The binder covers a surface of a YdhG-like domain-containing protein from Myxococcota, where nonpolar side chains on the strands lie beside an exposed tryptophan and loops rich in lysine and arginine. The binder is a helical miniprotein of 68 residues. Nothing described here has been made or assayed; all structures and binding effects are computed.

Target sequence: MATKSRREAATTTKQPSQGTKKPAAPRASPAAPRKRTSIPEPGGATVTAFLDQLDHPLKKEIHVVRQLILGVSPEIREEIKWNAPSFRTTEHFATFNLRTQDRVRLILHTGAKAKKPAQQKGRIEDPEGLLEWLAEDRCLVTLISSADIESKRAALEAILSAWIARMESP

Starting binder: NEEEELARELKVHFLLNEDEYRFVRRNIRRWMRAVRNGTGGRLPPFLDRFTDQILDFIEDYLEALEAQ

Modelled complex:
Amino acid sequence: MATKSRREAATTTKQPSQGTKKPAAPRASPAAPRKRTSIPEPGGATVTAFLDQLDHPLKKEIHVVRQLILGVSPEIREEIKWNAPSFRTTEHFATFNLRTQDRVRLILHTGAKAKKPAQQKGRIEDPEGLLEWLAEDRCLVTLISSADIESKRAALEAILSAWIARMESP
Amino acid sequence: NEEEELARELKVHFLLNEDEYRFVRRNIRRWMRAVRNGTGGRLPPFLDRFTDQILDFIEDYLEALEAQ
């Protein structure tokens, strides 16, 4: 598979230390009252804090992709899952892979579960070839710079919208 | 079987290389058992970041499986 030497990235890797435990729900966080008006899920503050502490050369680009994803639909929520920013509607559909230091990697998926919804492969239009399919319901998007993100913005937004729609309507 | 299925899911989701995948396969049974036993503490938080994200995924996977 693609390779990188670093401590945290997804390619050929060394293991970094310490991740976050999965909370049952970020919304079950400590009793502080939360306002809900299409609000940013409390996970937004958690993701911001996570990224503030992240030592990644493309952190600004990660933030750009983060906002791109959130802009696709007001239903999208964010939190930290599997030690990375992750995005969901009913189920998680996109999660950063931060182990590669010289690019931004985003995994599109259908959640961490055994029973699979209908396959996504072959059902998502990708005329610009943004998707590298890893399984019937998982693919990789790679973005190498701010310019790369901007050139792919509209295509990626369309892909994300279609991906979510298929998850909601199998 | 569940262990093999989950190990393959982990390989794909985290883009594991062959050495990482082998490490996961050697440990997957023990990790699933630890999660299922409901230890709350799971494995110690001082495990490396790689292992910790794997365990978080396993936890969600098994919760989803049990909810079926």

All mutations are in the binder. Each mutant is built on and compared with the parent sequence, the best design up to that point.

## Mutant 1

With p.Glu9Gln + p.Asp48Tyr + p.Asp60Arg + p.Tyr61Lys, predicted affinity worsens sharply, and no reliable pose emerges. In the parent, Glu9 forms salt bridges with target Lys116 and Arg138, Asp60 pairs with target Lys81, and Tyr61 rests against target residues 112–114. Replacing acids and adding bases plausibly suits this positive surface poorly, although no single mutation can be blamed.

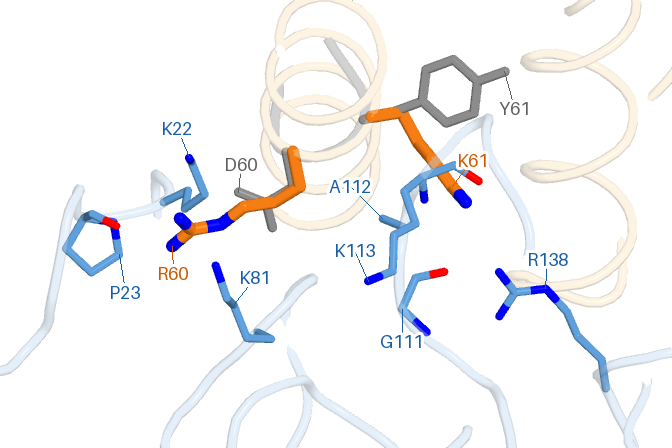
p.Asp60Arg and p.Tyr61Lys overlaid on the parent pose near target Lys81, Ala112 and Lys113, with old side chains gray, new ones orange and target residues blue. Each close-up shows one of several predicted models, with close polar atoms joined by dashes; the text follows the consensus of the predictions, so the two can differ.

## Mutant 2

The combination p.Glu20Thr + p.Arg42Leu + p.Arg49Val + p.Asp60Met is predicted to impair binding severely. The complex cannot be modelled with confidence. The two loop arginines have little contact to lose, so the likelier cause is removal of the acids that pair with target Arg99 (Glu20) and Lys81 (Asp60).

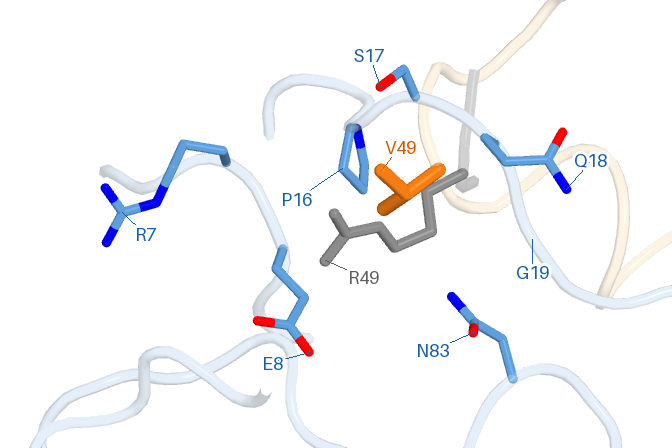
p.Arg49Val overlaid on the parent pose near target Gln18 and Asn83.

## Mutant 3

For p.Asp60Asn, the computed verdict is strongly detrimental. Asn60, in helix 3, still hydrogen-bonds to target Trp82, but the salt bridge with target Lys81 becomes a neutral hydrogen bond. The pose shifts, and binder His13 leaves target Ile107. Because the amide nearly matches the acid in shape, the charge itself appears to matter.

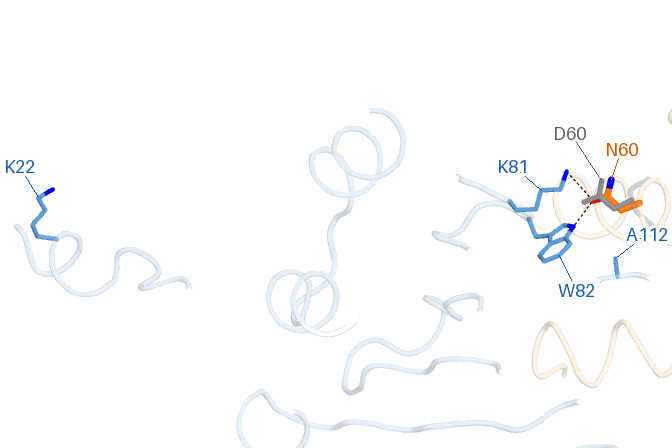
p.Asp60Asn beside target Lys81 and Trp82.

## Mutant 4

Predicted affinity for p.His13Met is improved. His13, in helix 1, lies against target Trp82, Ile107 and His109 and hydrogen-bonds to target Arg138. Methionine gives up that bond but packs against all four, and in the adjusted pose binder Gln53 bonds to the target Trp82 backbone. A flexible, nonpolar side chain may fit this largely hydrophobic site better. This mutant becomes the parent sequence.

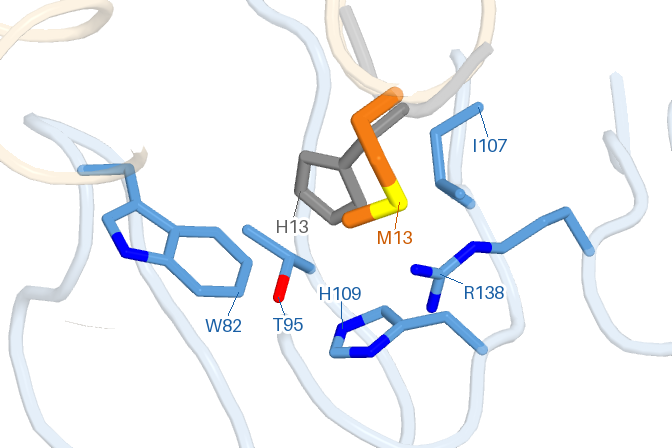
p.His13Met among target Trp82, Ile107, His109 and Arg138.

## Mutant 5

With p.Glu9Gln + p.Met13His + p.Phe57Tyr + p.Tyr61Phe, predicted affinity is maintained. Gln9 trades a salt bridge for hydrogen bonds to target Arg138 and the Lys113 backbone. The restored His13 touches target Trp82 and Thr95 but not Ile107 or His109, while both aromatic positions keep their partners. Gains and losses may cancel, and the parent is retained.

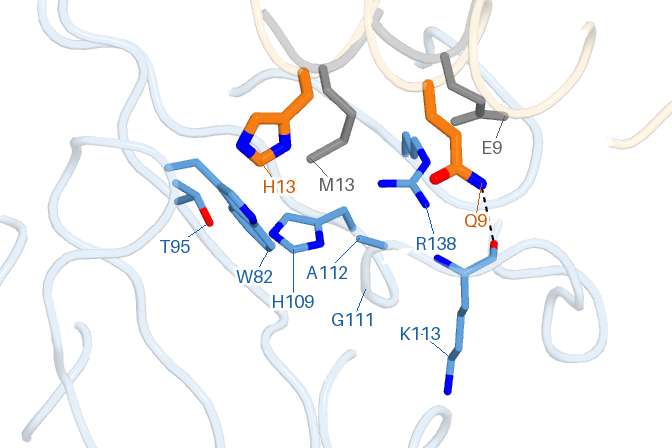
p.Met13His and p.Glu9Gln near target Trp82, Lys113 and Arg138.

## Mutant 6

The set p.Glu9Gln + p.Thr39Glu + p.Gln53Glu + p.Asp56Glu improves modelled binding. Where Asp56 only rests on target Trp82, the longer Glu56 also bonds to its backbone and forms a salt bridge with target Lys81. Glu53 moves its hydrogen bond from that backbone to target Asn83. Gln9 again bonds to target Lys113 and Arg138, and loop residue 39 has no stable contact. The richer polar network may explain the gain, but no mutation is isolated. All four enter the parent sequence.

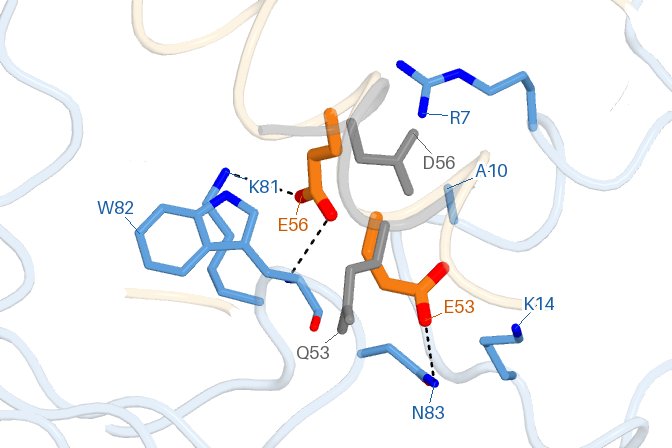
p.Asp56Glu and p.Gln53Glu near target Lys81, Trp82 and Asn83, with the old binder overlaid on the new pose.

## Mutant 7

For p.Tyr61Phe, the computed verdict is inconsequential. Either ring lies along target Ala112, Lys113 and Ala114, suggesting that the hydroxyl adds little. Tyr61 is kept.

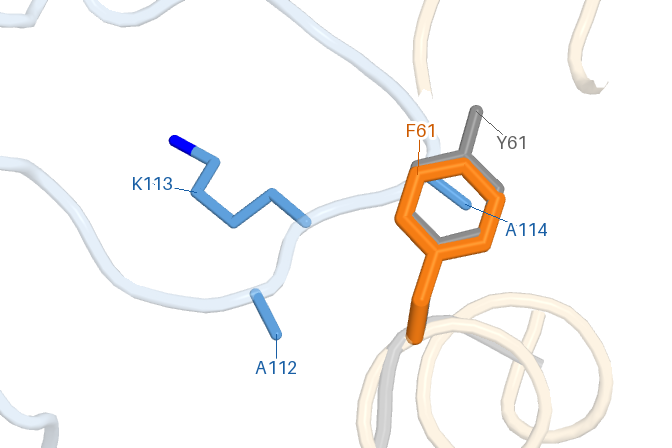
p.Tyr61Phe against target Ala112, Lys113 and Ala114.

## Mutant 8

Predicted affinity for p.Glu5Leu + p.Gln9Lys + p.Leu15Met + p.Asp52Asn is heavily compromised. Lys9 gains a salt bridge with target Asp137 but loses the glutamine's hydrogen bonds and brings positive charge close to target Arg138. Met15, in the loop after helix 1, misses the leucine's contact with target Leu140. Either could contribute; positions 5 and 52 are peripheral.

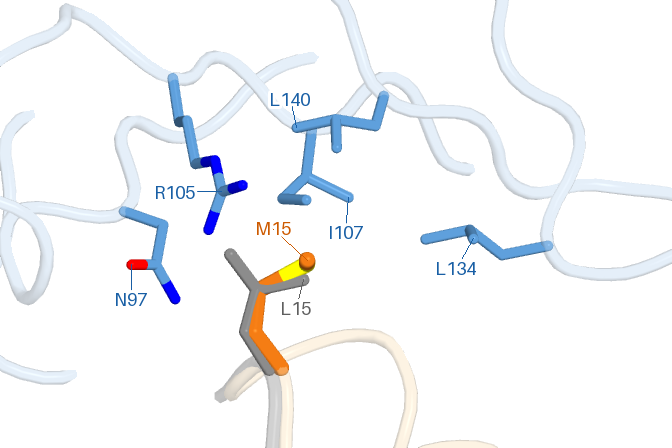
p.Leu15Met near target Asn97, Ile107 and Leu140.

## Mutant 9

With p.Gln9Phe + p.Pro45Gly + p.Phe57Tyr + p.Glu59Arg, predicted affinity holds roughly steady. Phe9 keeps the packing on target Arg138 without the hydrogen bonds. The Tyr57 hydroxyl may compensate, as this residue now bonds to target Arg138 and the Ala112 backbone. Positions 45 and 59 make no lasting contact. The parent stands.

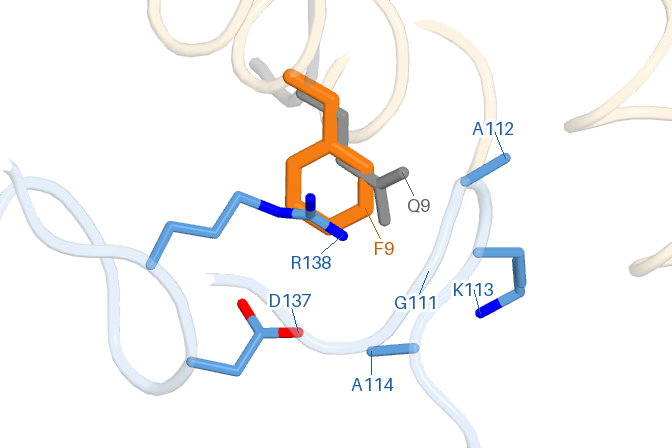
p.Gln9Phe near target Lys113, Asp137 and Arg138.

## Mutant 10

The mutation p.Phe14Tyr is predicted to weaken binding greatly. Phe14, at the end of helix 1, packs against target Trp82. Tyrosine keeps the backbone hydrogen bond to target Arg99 but loses that ring contact as the pose shifts. The site probably cannot accommodate the added polar hydroxyl.

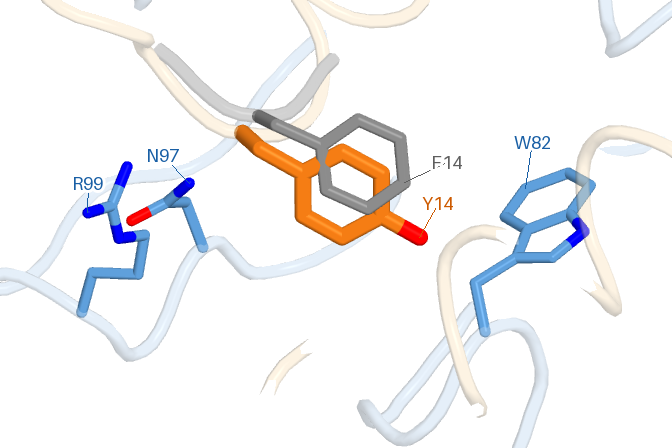
p.Phe14Tyr near target Trp82, Asn97 and Arg99.

## Mutant 11

For p.Val12Ile, the computed effect is negligible. Both branched side chains, in helix 1, contact target Leu134 and Arg138, so the extra carbon apparently fits without adding much. Binder Phe14 gains a backbone bond to target Asn97, to no clear benefit. Val12 is kept.

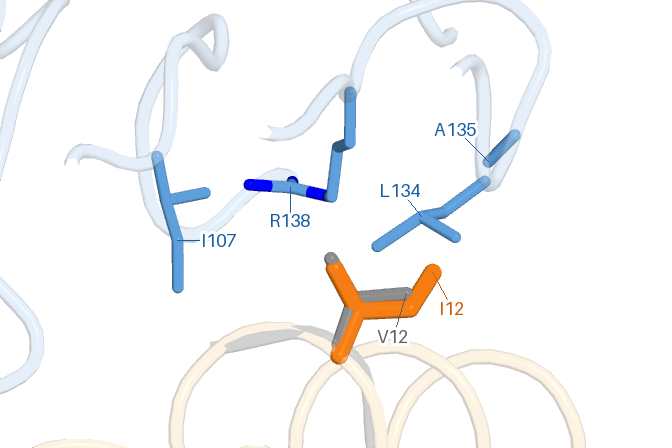
p.Val12Ile beside target Leu134 and Arg138.

## Mutant 12

Predicted affinity for p.Glu53Trp is compromised. The indole still touches target Trp82 and Asn83, but the hydrogen bond to Asn83 disappears, and binder Leu15 slips off target Leu140. Added bulk seems a poor substitute for a polar contact at this helix 3 position.

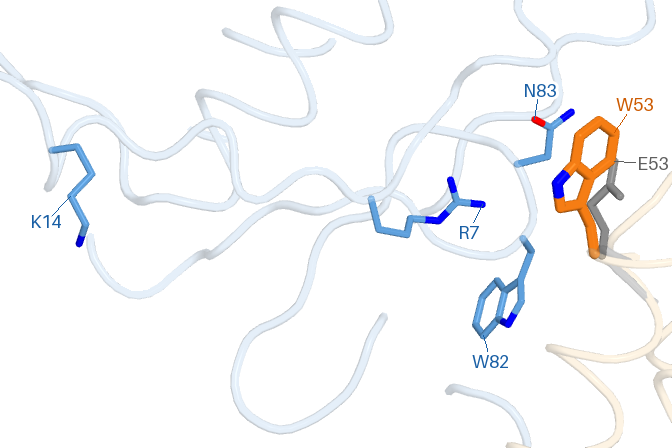
p.Glu53Trp beside target Trp82 and Asn83.

## Mutant 13

With p.Met13Val + p.Asp52Glu + p.Glu56Pro + p.Phe57Ile, predicted affinity falls steeply, and the model finds no dependable pose. Three of the replaced residues, Met13, Glu56 and Phe57, pack around target Trp82. Valine and isoleucine have less reach than the residues they replace, and proline may distort helix 3, but these effects cannot be separated.

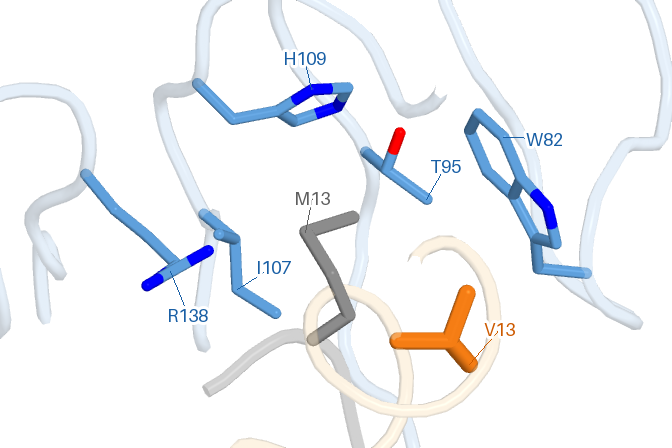
p.Met13Val overlaid on the parent pose near target Trp82, Ile107 and His109.

## Mutant 14

The set p.Phe50Leu + p.Glu56Ile + p.Phe57Tyr + p.Leu65Phe scarcely moves modelled binding. Ile56 still covers target Trp82 but loses the bond to its backbone and the salt bridge with target Lys81. A new hydrogen bond from Tyr57 to target Arg138 may offset this. Leu50 and Phe65 preserve contacts with target Arg99 and Ala114, respectively. The parent is unchanged.

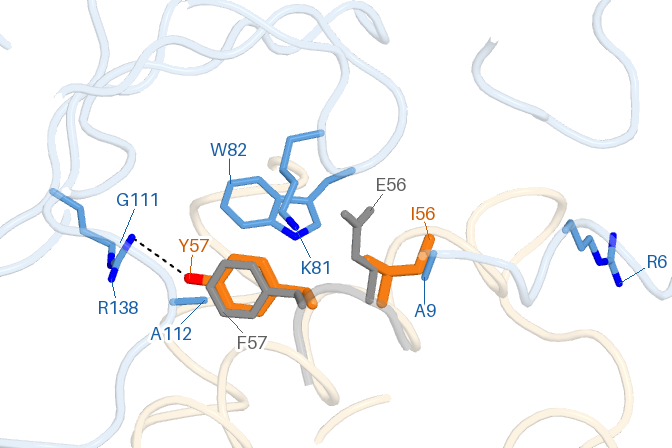
p.Glu56Ile and p.Phe57Tyr near target Lys81, Trp82 and Arg138.

## Mutant 15

For p.Arg49Leu, the computed verdict is neutral. Neither side chain at this loop position engages the target consistently, which probably explains why losing the charge matters little. Arg49 is kept.

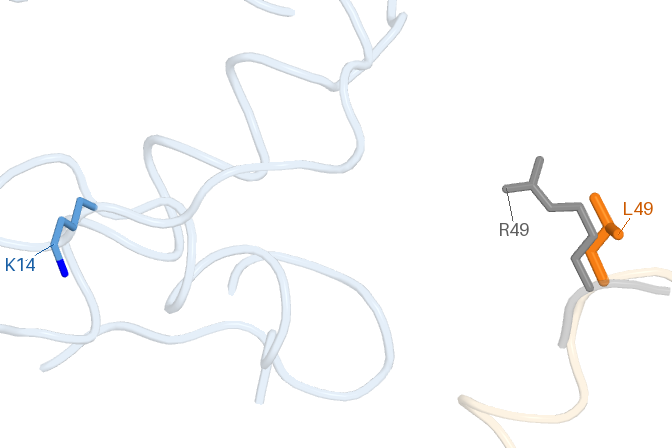
p.Arg49Leu with target Lys14.

## Mutant 16

Predicted affinity for p.Leu16Arg + p.Arg42Leu + p.Phe50Leu + p.Glu53Asp is much reduced. Arg16 places a positive charge against target Arg99, which Leu16 only grazes, and neighbouring binder Leu15 loses its hold on target Asn97, Arg99 and Ile107. The shorter Asp53 no longer hydrogen-bonds to target Asn83. Positions 42 and 50 show no change in contacts, so repulsion and lost reach are the likelier causes.

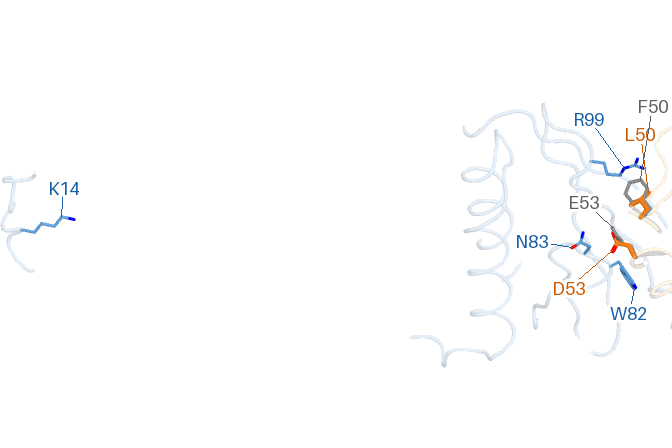
p.Glu53Asp and p.Phe50Leu near target Trp82, Asn83 and Arg99.

## Mutant 17

With p.Glu59Asp, predicted affinity is essentially maintained. The pose shifts, but neither acid at this helix 3 position has a stable target partner. Glu59 is kept.

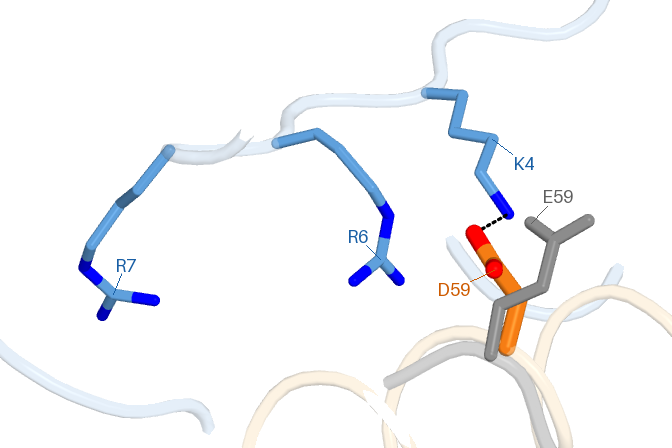
p.Glu59Asp with target Lys4, Arg6 and Arg7.

## Final design and target preferences

The best design is mutant 6, which differs from the start by p.Glu9Gln + p.His13Met + p.Thr39Glu + p.Gln53Glu + p.Asp56Glu. Its interface is modelled with confidence, and its predicted binding is far better than that of the starting binder.

Final binder: NEEEELARQLKVMFLLNEDEYRFVRRNIRRWMRAVRNGEGGRLPPFLDRFTDEILEFIEDYLEALEAQ

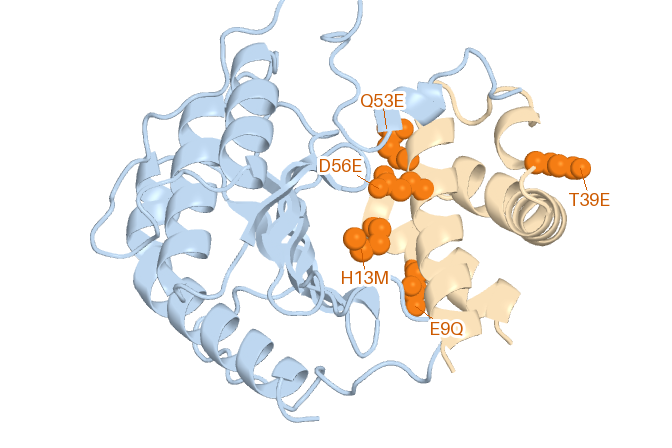
The final complex, with the target pale blue, the binder pale orange and side chains that differ from the start as orange spheres.

The predictions favor a nonpolar core formed by binder positions 12–15: valine or isoleucine against target Leu134, methionine across target Trp82, Ile107 and His109, phenylalanine on Trp82, and leucine on target Ile107 and Leu140. Aromatic rings at binder positions 57 and 61 cover the target loop around Ala112, where phenylalanine and tyrosine both appear acceptable.

Around this core, they favor acids facing the target's bases, most clearly Asp60 opposite target Lys81. Binder Glu20 pairs with target Arg99, and Glu53, Glu56 and Gln9 supply further polar contacts, although positions 9 and 56 accept nonpolar residues in some combinations. Positions 49 and 59 tolerate the single changes tried.

The predictions argue against neutralizing position 60, adding a hydroxyl at 14 or placing tryptophan at 53. On the weaker evidence of combined mutations, they also disfavor proline at 56 and positive charge at 9 or 16, next to the target's arginines.